# Minibinder design against an archaeal CopG family regulator

The site on this archaeal CopG family transcriptional regulator poses a mixed chemical problem. It consists mostly of β-strands, where nonpolar side chains lie among charged and amide groups, so a binder must cover greasy surface while accommodating polar neighbours. The starting binder is a helical protein of 63 residues. All structures and binding effects here come from prediction, not from laboratory tests.

Target: MKKTDNVSIRIDSDLSSKLHEKCLEQKISLNTLINHLLDKQVNWHELTTEMGWIPMFRSTFRELSDSIPKDKMEKIAETTGTSDLKNSLNYVYGYIELDSILDLFKKRCQSMNVQYREMEVNGKNKIIIQHDLGKNWPFFIVGQMNTILNEIGHRIINEEYNKQGFSFEIVKTEEIQ

Starting binder: MTDDEKNALQSAIFELFEAADRSAGEPDPPVTDEEVLEASEAFFSDPEEALRIVRDLQGRVAR

Co-folded model of the target and the binder:
């Protein structure tokens, strides 16, 4: 039997109306929507400030991102970007493994309204991204993630890029015997 | 193919992934992850081929 608690709350009528409207749009129950919102607030949004996130307009970020050459973007990813990612993973999960790396990346994409798909293809994790954050942003992500993945015996392969997005696969690095 | 058309095509690919999720576990789903992946992979090298695949898959989902 699933563990649940019953809680009675009073909600401002204007807010209640907005919540019901969202339920209709998303085709879910009020209970489902509220649990989702509370989970995201408690388990994610409160953590983003501690992880050093700041809001920025998408078009402004895209212009800044476009102005940074690929090699500079990769350098930032390997230094500051990696340090930030490690600190975030340790803060949120307390450990750094493939599952925590991918879960954080999924949550980052959701927070940035970046479309994200993960699937298993021939035993490999394949990641597919659609975004509008600039032509060189993918090189930051791949550089940041591959640096940490290498430390845990994984690597990124088969990267593909275009103007609308990018994809890559994650595999275990084989040990030489 | 224009940038706007490519944006719409990739959005359609993600919608098809969602459709595959909704029909996952059915004995004869109208679309599978593997089929949508074929479109997704084609999109990076051959957007016209990806479009043909997407139109076919969309037709299956609509029925």
């Amino acid at each position: 039997m699933k563990k649940t608690d019953n809680v009675s709350i009073r909600i401002d009528s204007d807010l209640s109306s907005k919540l019901h409207e969202k339920c209709l749009e998303q085709k879910i129950s009020l209970n489902t929507l509220i649990n989702h919102l509370l989970d995201k607030q408690v388990n994610w949004h409160e953590l983003t400030t501690e992880m050093g996130w700041i809001p920025m307009f998408r078009s402004t970020f895209r212009e800044l991102s476009d102005s940074i050459p690929k090699d500079k973007m990769e350098k930032i990813a390997e230094t500051t970007g990696t340090s930030d990612l490690k600190n975030s993973l340790n803060y949120v999960y307390g450990y750094i493994e493939l599952d925590s790396i991918l879960d954080l990346f999924k949550k980052r994409c959701q927070s940035m309204n970046v479309q994200y798909r993960e699937m298993e293809v021939n035993g490999k994790n394949k990641i597919i991204i659609q975004h509008d954050l600039g032509k060189n942003w993918p090189f930051f992500i791949v550089g940041q993630m591959n640096t940490i993945l290498n430390e845990i015996g994984h690597r990124i392969i088969n990267e593909e890029y275009n103007k609308q997005g990018f994809s890559f696969e994650i595999v275990k690095t084989e040990e030489i015997q | 193919m224009t940038d706007d058309e490519k944006n719409a095509l990739q959005s359609a690919i993600f919608e098809l992934f969602e459709a595959a999720d909704r029909s996952a576990g059915e004995p004869d789903p109208p679309v599978t992850d593997e089929e949508v992946l074929e479109a997704s992979e084609a999109f990076f090298s051959d957007p016209e081929e990806a479009l043909r695949i997407v139109r076919d898959l969309q037709g299956r989902v609509a029925r």

Edits are always in the binder, and every residue numbered above 63 below belongs to the target. The starting binder is the first running best.

Mutant 1. The thing to know about p.Phe14Ser, p.Asp21Gln and p.Asp33Trp is that together they are predicted to weaken the interaction. Phe14, in helix 1, originally covers target residues Gln115 to Arg117 and Ile128 to Gln130, while both aspartates form salt bridges with Arg117. The mutant has no reliable placement, and the loss of the ring cannot be separated from the loss of the charges.

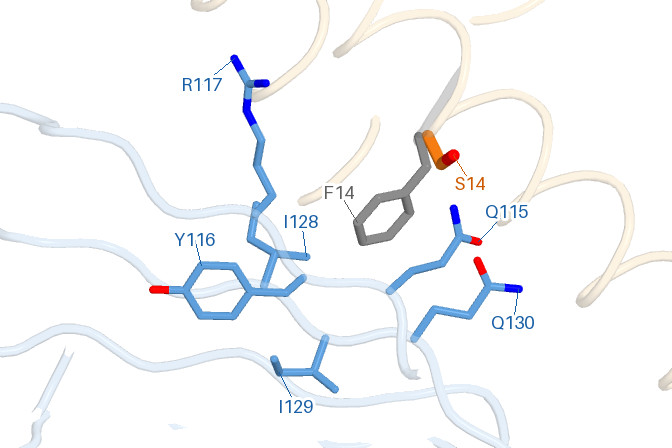
p.Phe14Ser overlaid on the earlier pose near Gln115 to Arg117 and Ile128 to Gln130, with the old side chain gray, the new one orange and target residues blue. Each close-up shows one of several predicted models, with close polar atoms joined by dashes; the description keeps to bonds found in a majority of the models.

Mutant 2. Against the running best, p.Phe44Gln loses heavily on predicted affinity. Phe44, in helix 2, lies against the target's Glu160 to Asn162 and Gly165 to Ser167. With glutamine the binder's position becomes uncertain, suggesting that this patch needs a broad, flat ring.

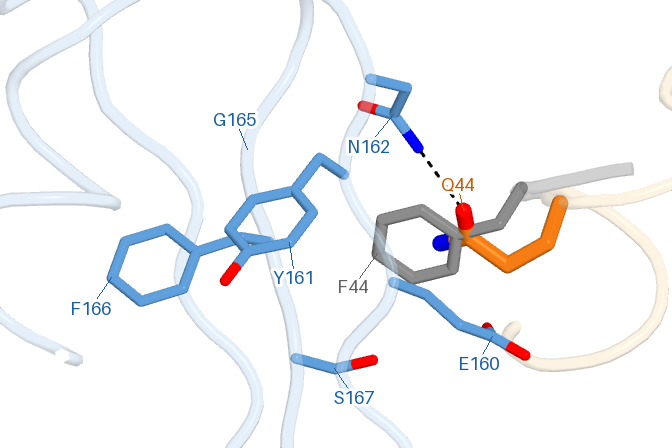
p.Phe44Gln beside target Glu160 to Asn162 and Gly165 to Ser167.

Mutant 3. Relative to the running best, p.Asp21Val seems, in the model, to strongly disfavor complex formation. Valine cannot replace the salt bridge from helix 1 to the target's Arg117, and no dependable arrangement emerges. The charge pair probably helps locate the binder.

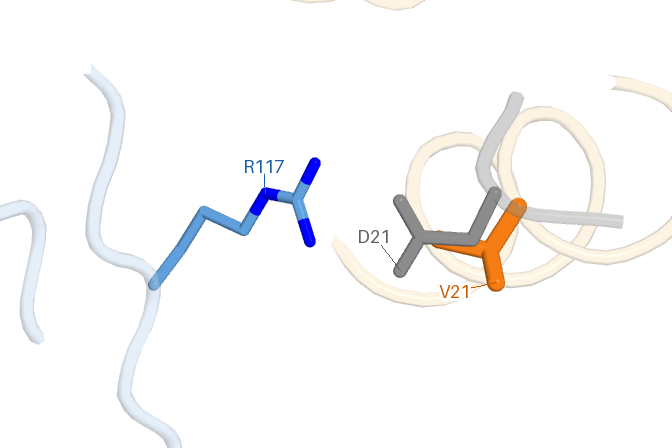
p.Asp21Val beside target Arg117.

Mutant 4. Note: combining p.Phe14Gln, p.Ser40Arg and p.Phe44Met is expected to weaken the complex greatly. Two aromatic rings leave the interface, and a long cation replaces a helix 2 serine that only grazed the target's Ile128. The docking is unresolved, and any of these edits could contribute.

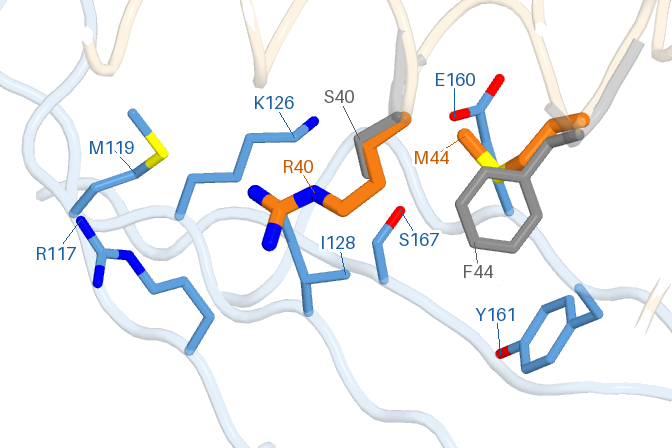
p.Phe44Met and p.Ser40Arg overlaid on the earlier pose near target Lys126, Ile128, Tyr161 and Ser167.

Mutant 5. With p.Leu37Met, the binder is predicted to fall far short of the running best. Leu37, in helix 2, nestles against the target's Met119, Val121 and Lys126. Methionine is also nonpolar, yet yields no trustworthy complex, so leucine's compact, branched shape may matter.

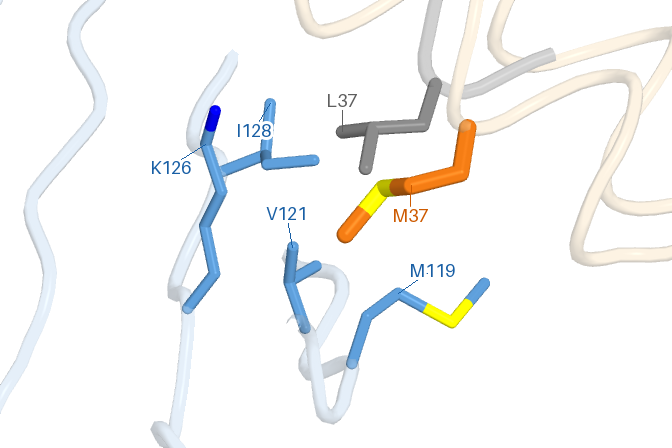
p.Leu37Met among target Met119, Val121, Lys126 and Ile128.

Mutant 6. The thing to know about p.Gln10Leu is that it greatly strengthens the predicted interaction. This helix 1 position touches the target's Gln130 and Gln164 both before and after. Nearby, binder Asn7 gains a hydrogen bond to Gln130 and contact with Gln164, and Asp3 gains a backbone hydrogen bond with Gln164. A nonpolar side chain plausibly seats the helix better between the glutamines. This mutant becomes the running best.

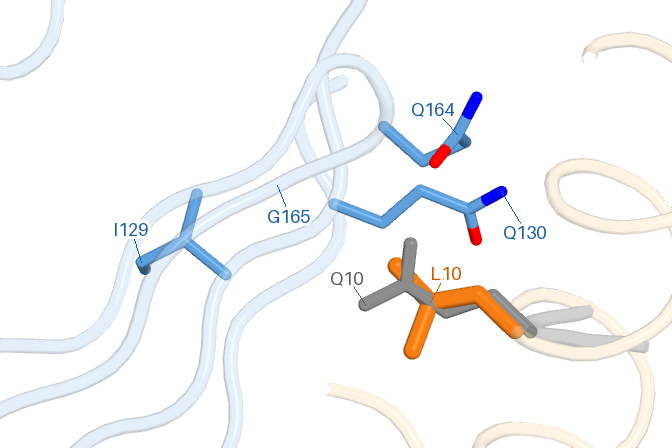
p.Gln10Leu near target Ile129, Gln130, Gln164 and Gly165.

Mutant 7. Against the running best, p.Phe43Leu loses on predicted affinity. The helix 2 ring rests against the target's Asn162 and Gln164, whereas leucine merely brushes Asn162. Binder Asp3, Lys6 and Leu10 also lose their hold on Gln164, so the ring may help position that target loop.

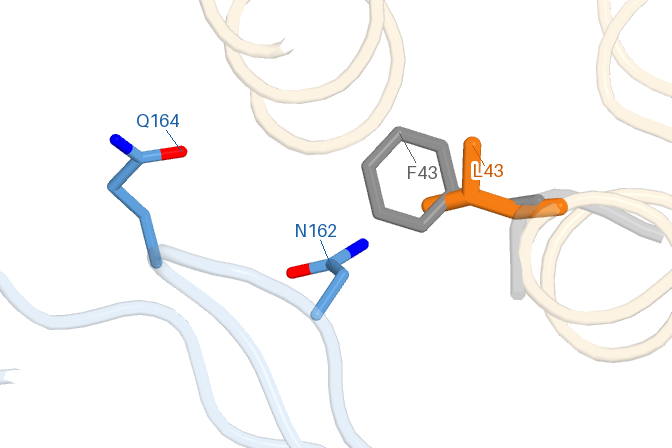
p.Phe43Leu beside target Asn162 and Gln164.

Mutant 8. Relative to the running best, p.Asp3Ser is computed to strongly disfavor complex formation. Asp3, early in helix 1, has a salt bridge to the target's Lys163 and a backbone hydrogen bond with Gln164. The mutant docks differently, with serine just skimming Glu160. Being short and neutral, it probably cannot hold this end of the helix against the loop.

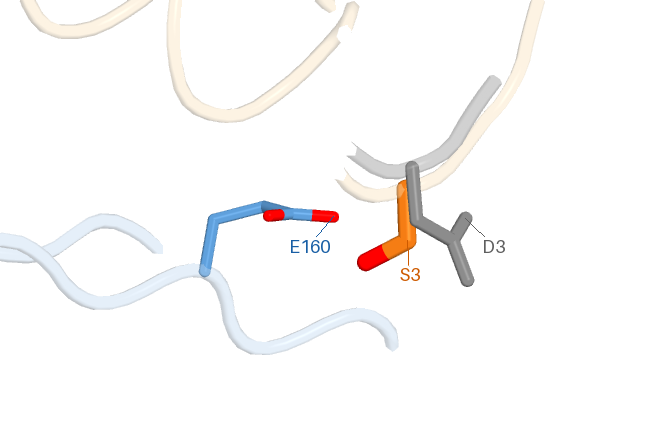
p.Asp3Ser near target Glu160, with the old binder overlaid on the new pose.

Mutant 9. Note: p.Leu10Phe, p.Glu41Asn and p.Arg55Glu together are expected to strengthen the complex. Phe10 keeps Gln130 and Gln164 and also reaches the target's Ile128 and Ile129. In helix 2, Asn41 replaces a salt bridge to Lys126 with a hydrogen bond. Position 55, in helix 3, has no lasting target contact either way, and Asp3 loses its backbone hydrogen bond with Gln164. The ring's wider coverage is a plausible cause, but no edit is isolated. All three carry forward in the new running best.

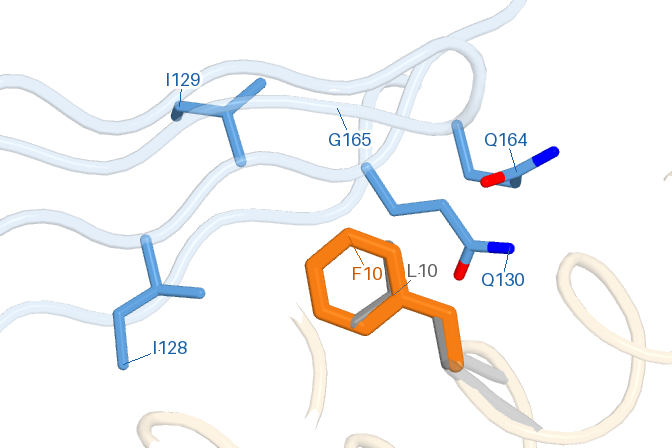
p.Leu10Phe near target Ile128 to Gln130, Gln164 and Gly165.

Mutant 10. With p.Ser11Leu, p.Phe14Tyr and p.Asp21Ser, the binder is predicted to underperform the running best by a wide margin. Position 11 loses its hydrogen bond to the target's Gln130, and Tyr14 retains only Gln115 from the patch that phenylalanine covered. Ser21 offers Arg117 a hydrogen bond in place of a salt bridge, and binder Asn7 loses a backbone hydrogen bond with Gln130. Helix 1 appears loosened throughout, with no single edit demonstrably responsible.

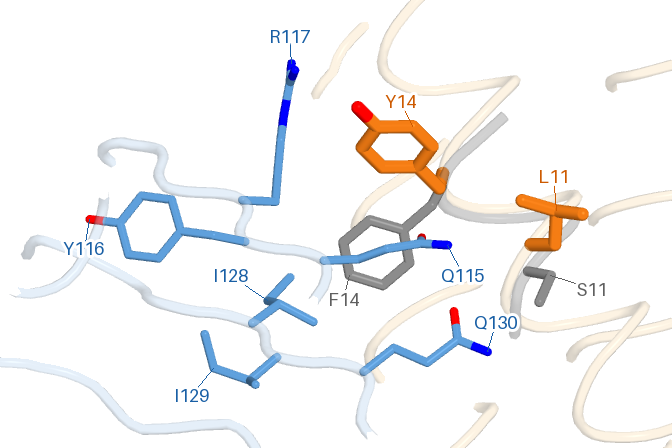
p.Phe14Tyr and p.Ser11Leu near target Gln115 to Arg117 and Ile128 to Gln130.

Mutant 11. The thing to know about p.Asp3Glu is that it leaves the predicted interaction about the same. The longer acid still touches the target's Lys163 but exchanges the salt bridge for a hydrogen bond to Gln164. Staying engaged with this loop may matter more than the particular bond. Asp3 is kept.

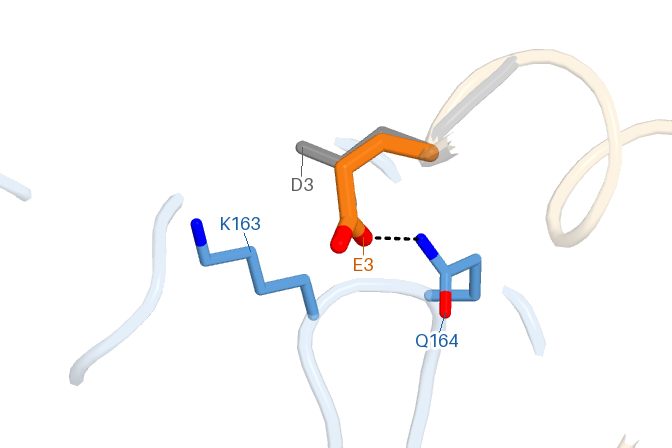
p.Asp3Glu beside target Lys163 and Gln164.

Mutant 12. Against the running best, p.Phe10Tyr loses heavily on predicted affinity. Tyrosine keeps the ring's contacts and adds a hydrogen bond to the backbone of the target's Ile129, so the contacts alone do not explain the result. Burying a hydroxyl may cost more in lost hydration than the bond repays.

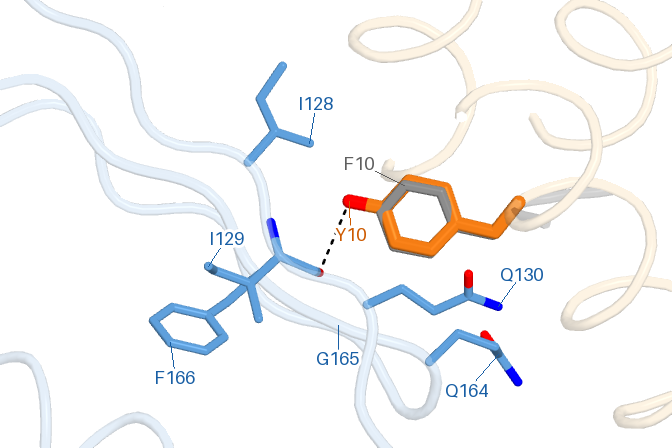
p.Phe10Tyr near target Ile128 to Gln130 and Gln164 to Phe166.

Mutant 13. Relative to the running best, p.Phe17Ala seems, in the model, to disfavor complex formation. The helix 1 ring spans the target's Arg117, Met119 and Ile128, while alanine touches only Arg117. Binder Val36 takes over from Asp33 against Met119, but this apparently cannot make up for the missing nonpolar surface.

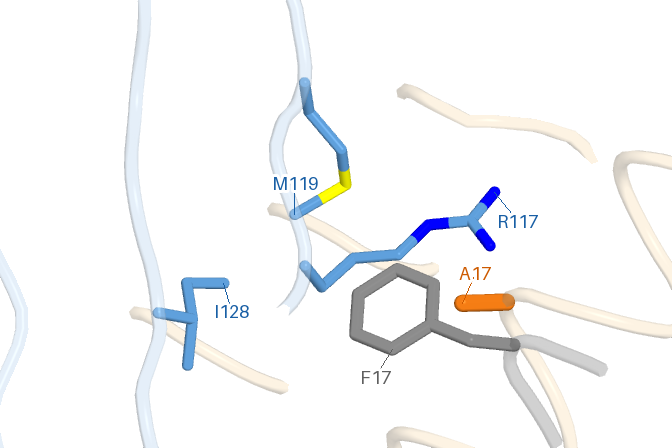
p.Phe17Ala near target Arg117, Met119 and Ile128.

Mutant 14. Note: p.Phe14Leu, p.Asn41Ser and p.Phe44Tyr together are expected to weaken the complex greatly. These edits shrink one ring to a branched chain, shorten the partner of the target's Lys126 and add a hydroxyl to another ring. Although each looks conservative, the binder cannot be placed with confidence, and their individual effects are unknown.

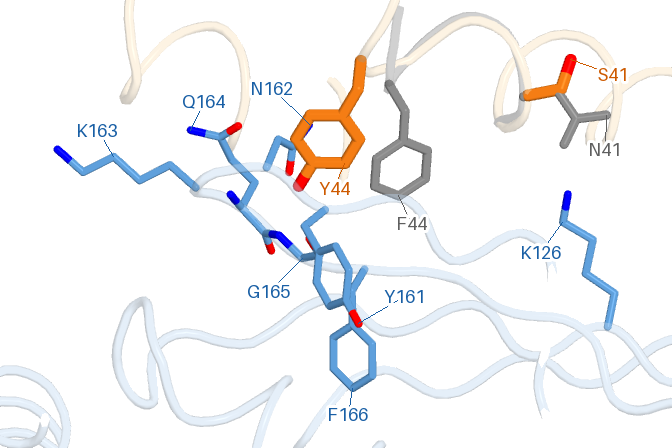
p.Phe44Tyr and p.Asn41Ser overlaid on the earlier pose near target Lys126 and Tyr161 to Phe166.

Mutant 15. With p.Met1Leu, the binder is predicted to perform like the running best. Neither side chain at this terminal loop position contacts the target consistently, which probably explains the indifference. Met1 stays.

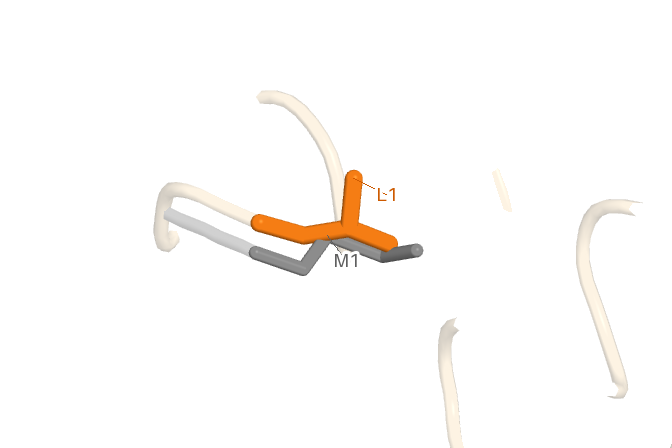
p.Met1Leu, with no target residue close enough to draw.

Mutant 16. The thing to know about p.Asn41Trp is that it weakens the predicted interaction. Tryptophan leans against the target's Val121 but gives up asparagine's hydrogen bond to Lys126. A polar partner for the lysine appears more useful here than extra bulk.

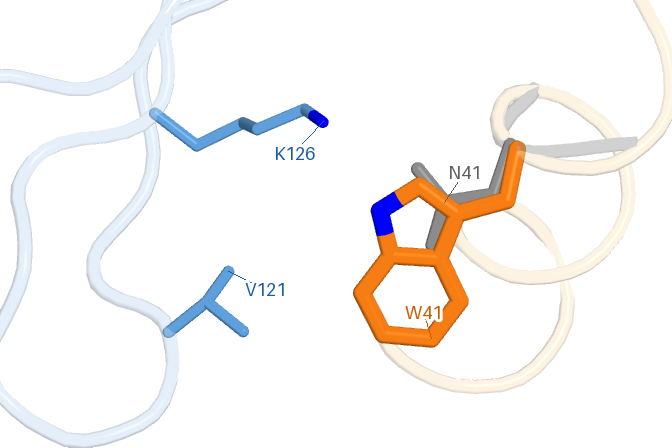
p.Asn41Trp near target Val121 and Lys126.

Mutant 17. Against the running best, the mutant with p.Phe10Tyr, p.Ser11Leu and p.Phe17Arg loses heavily on predicted affinity. It repeats the tyrosine of mutant 12, removes the hydroxyl that bonds to the target's Gln130 and puts a cation where a ring met Arg117. Repulsion may add to the damage, but the placement is too uncertain to tell.

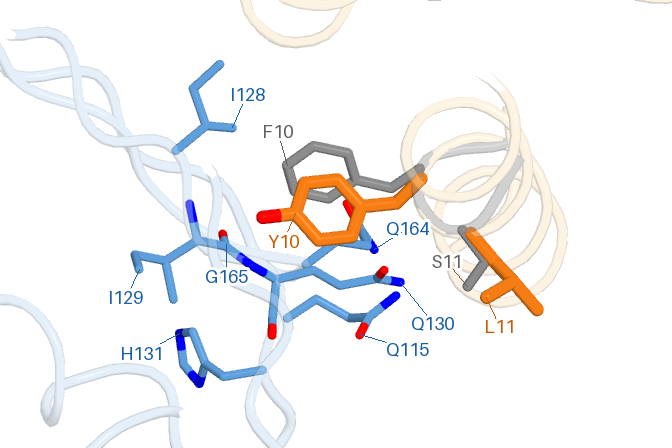
p.Phe10Tyr and p.Ser11Leu overlaid on the earlier pose near target Gln115, Ile128 to His131 and Gln164.

Mutant 18. Relative to the running best, p.Phe44Asn is computed to strongly disfavor complex formation. The binder shifts to another arrangement, where Asn44 hydrogen bonds to the target's Lys126 and Glu160 and touches Asn158. As in mutant 2, an amide seems unable to replace the ring's broad contact.

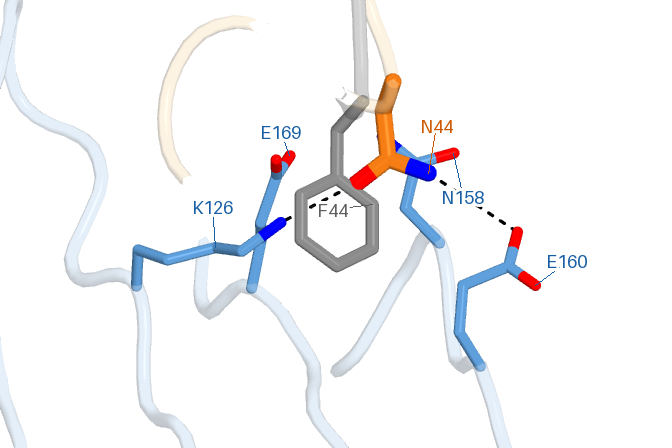
p.Phe44Asn near target Lys126, Asn158, Glu160 and Glu169, with the old binder overlaid on the new pose.

The overall best is mutant 9, which differs from the start by p.Gln10Phe, p.Glu41Asn and p.Arg55Glu. Its interface is confidently modelled, and it is predicted to bind far better than the starting binder.

Final binder: MTDDEKNALFSAIFELFEAADRSAGEPDPPVTDEEVLEASNAFFSDPEEALRIVEDLQGRVAR

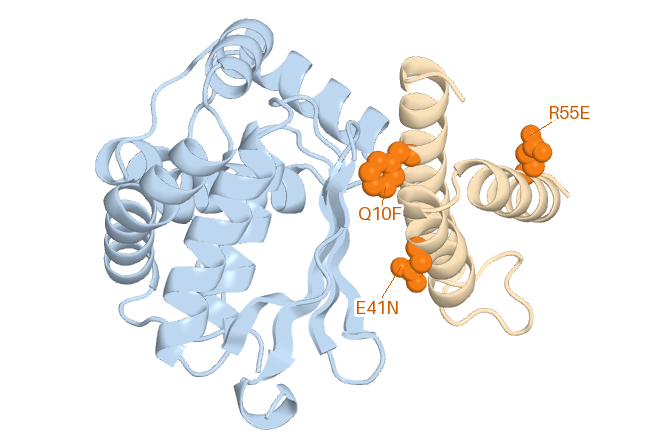
The final complex, with the target pale blue, the binder pale orange and side chains that differ from the start as orange spheres.

The predictions favor a nonpolar binder face spread over helices 1 and 2. Position 10 suits leucine or phenylalanine beside the target's Gln130 and Gln164. Single edits support keeping Phe17 over Met119 and Ile128, Leu37 against Met119 and Val121, Phe43 at Gln164, and Phe44 on the patch between Glu160 and Ser167. Phe14 also looks important, although it is only ever edited in combination.

Around this face, the predictions favor an acid at binder position 21 for Arg117, either acid at position 3 beside Lys163, and a polar partner at position 41 for Lys126. Ser11 and Asp33 supply further polar contacts, but neither is tested alone. The changes to avoid are shrinking the rings, swapping an amide for Phe44, adding a hydroxyl to Phe10, putting methionine at 37 or tryptophan at 41, and neutralizing the acids at 3 and 21.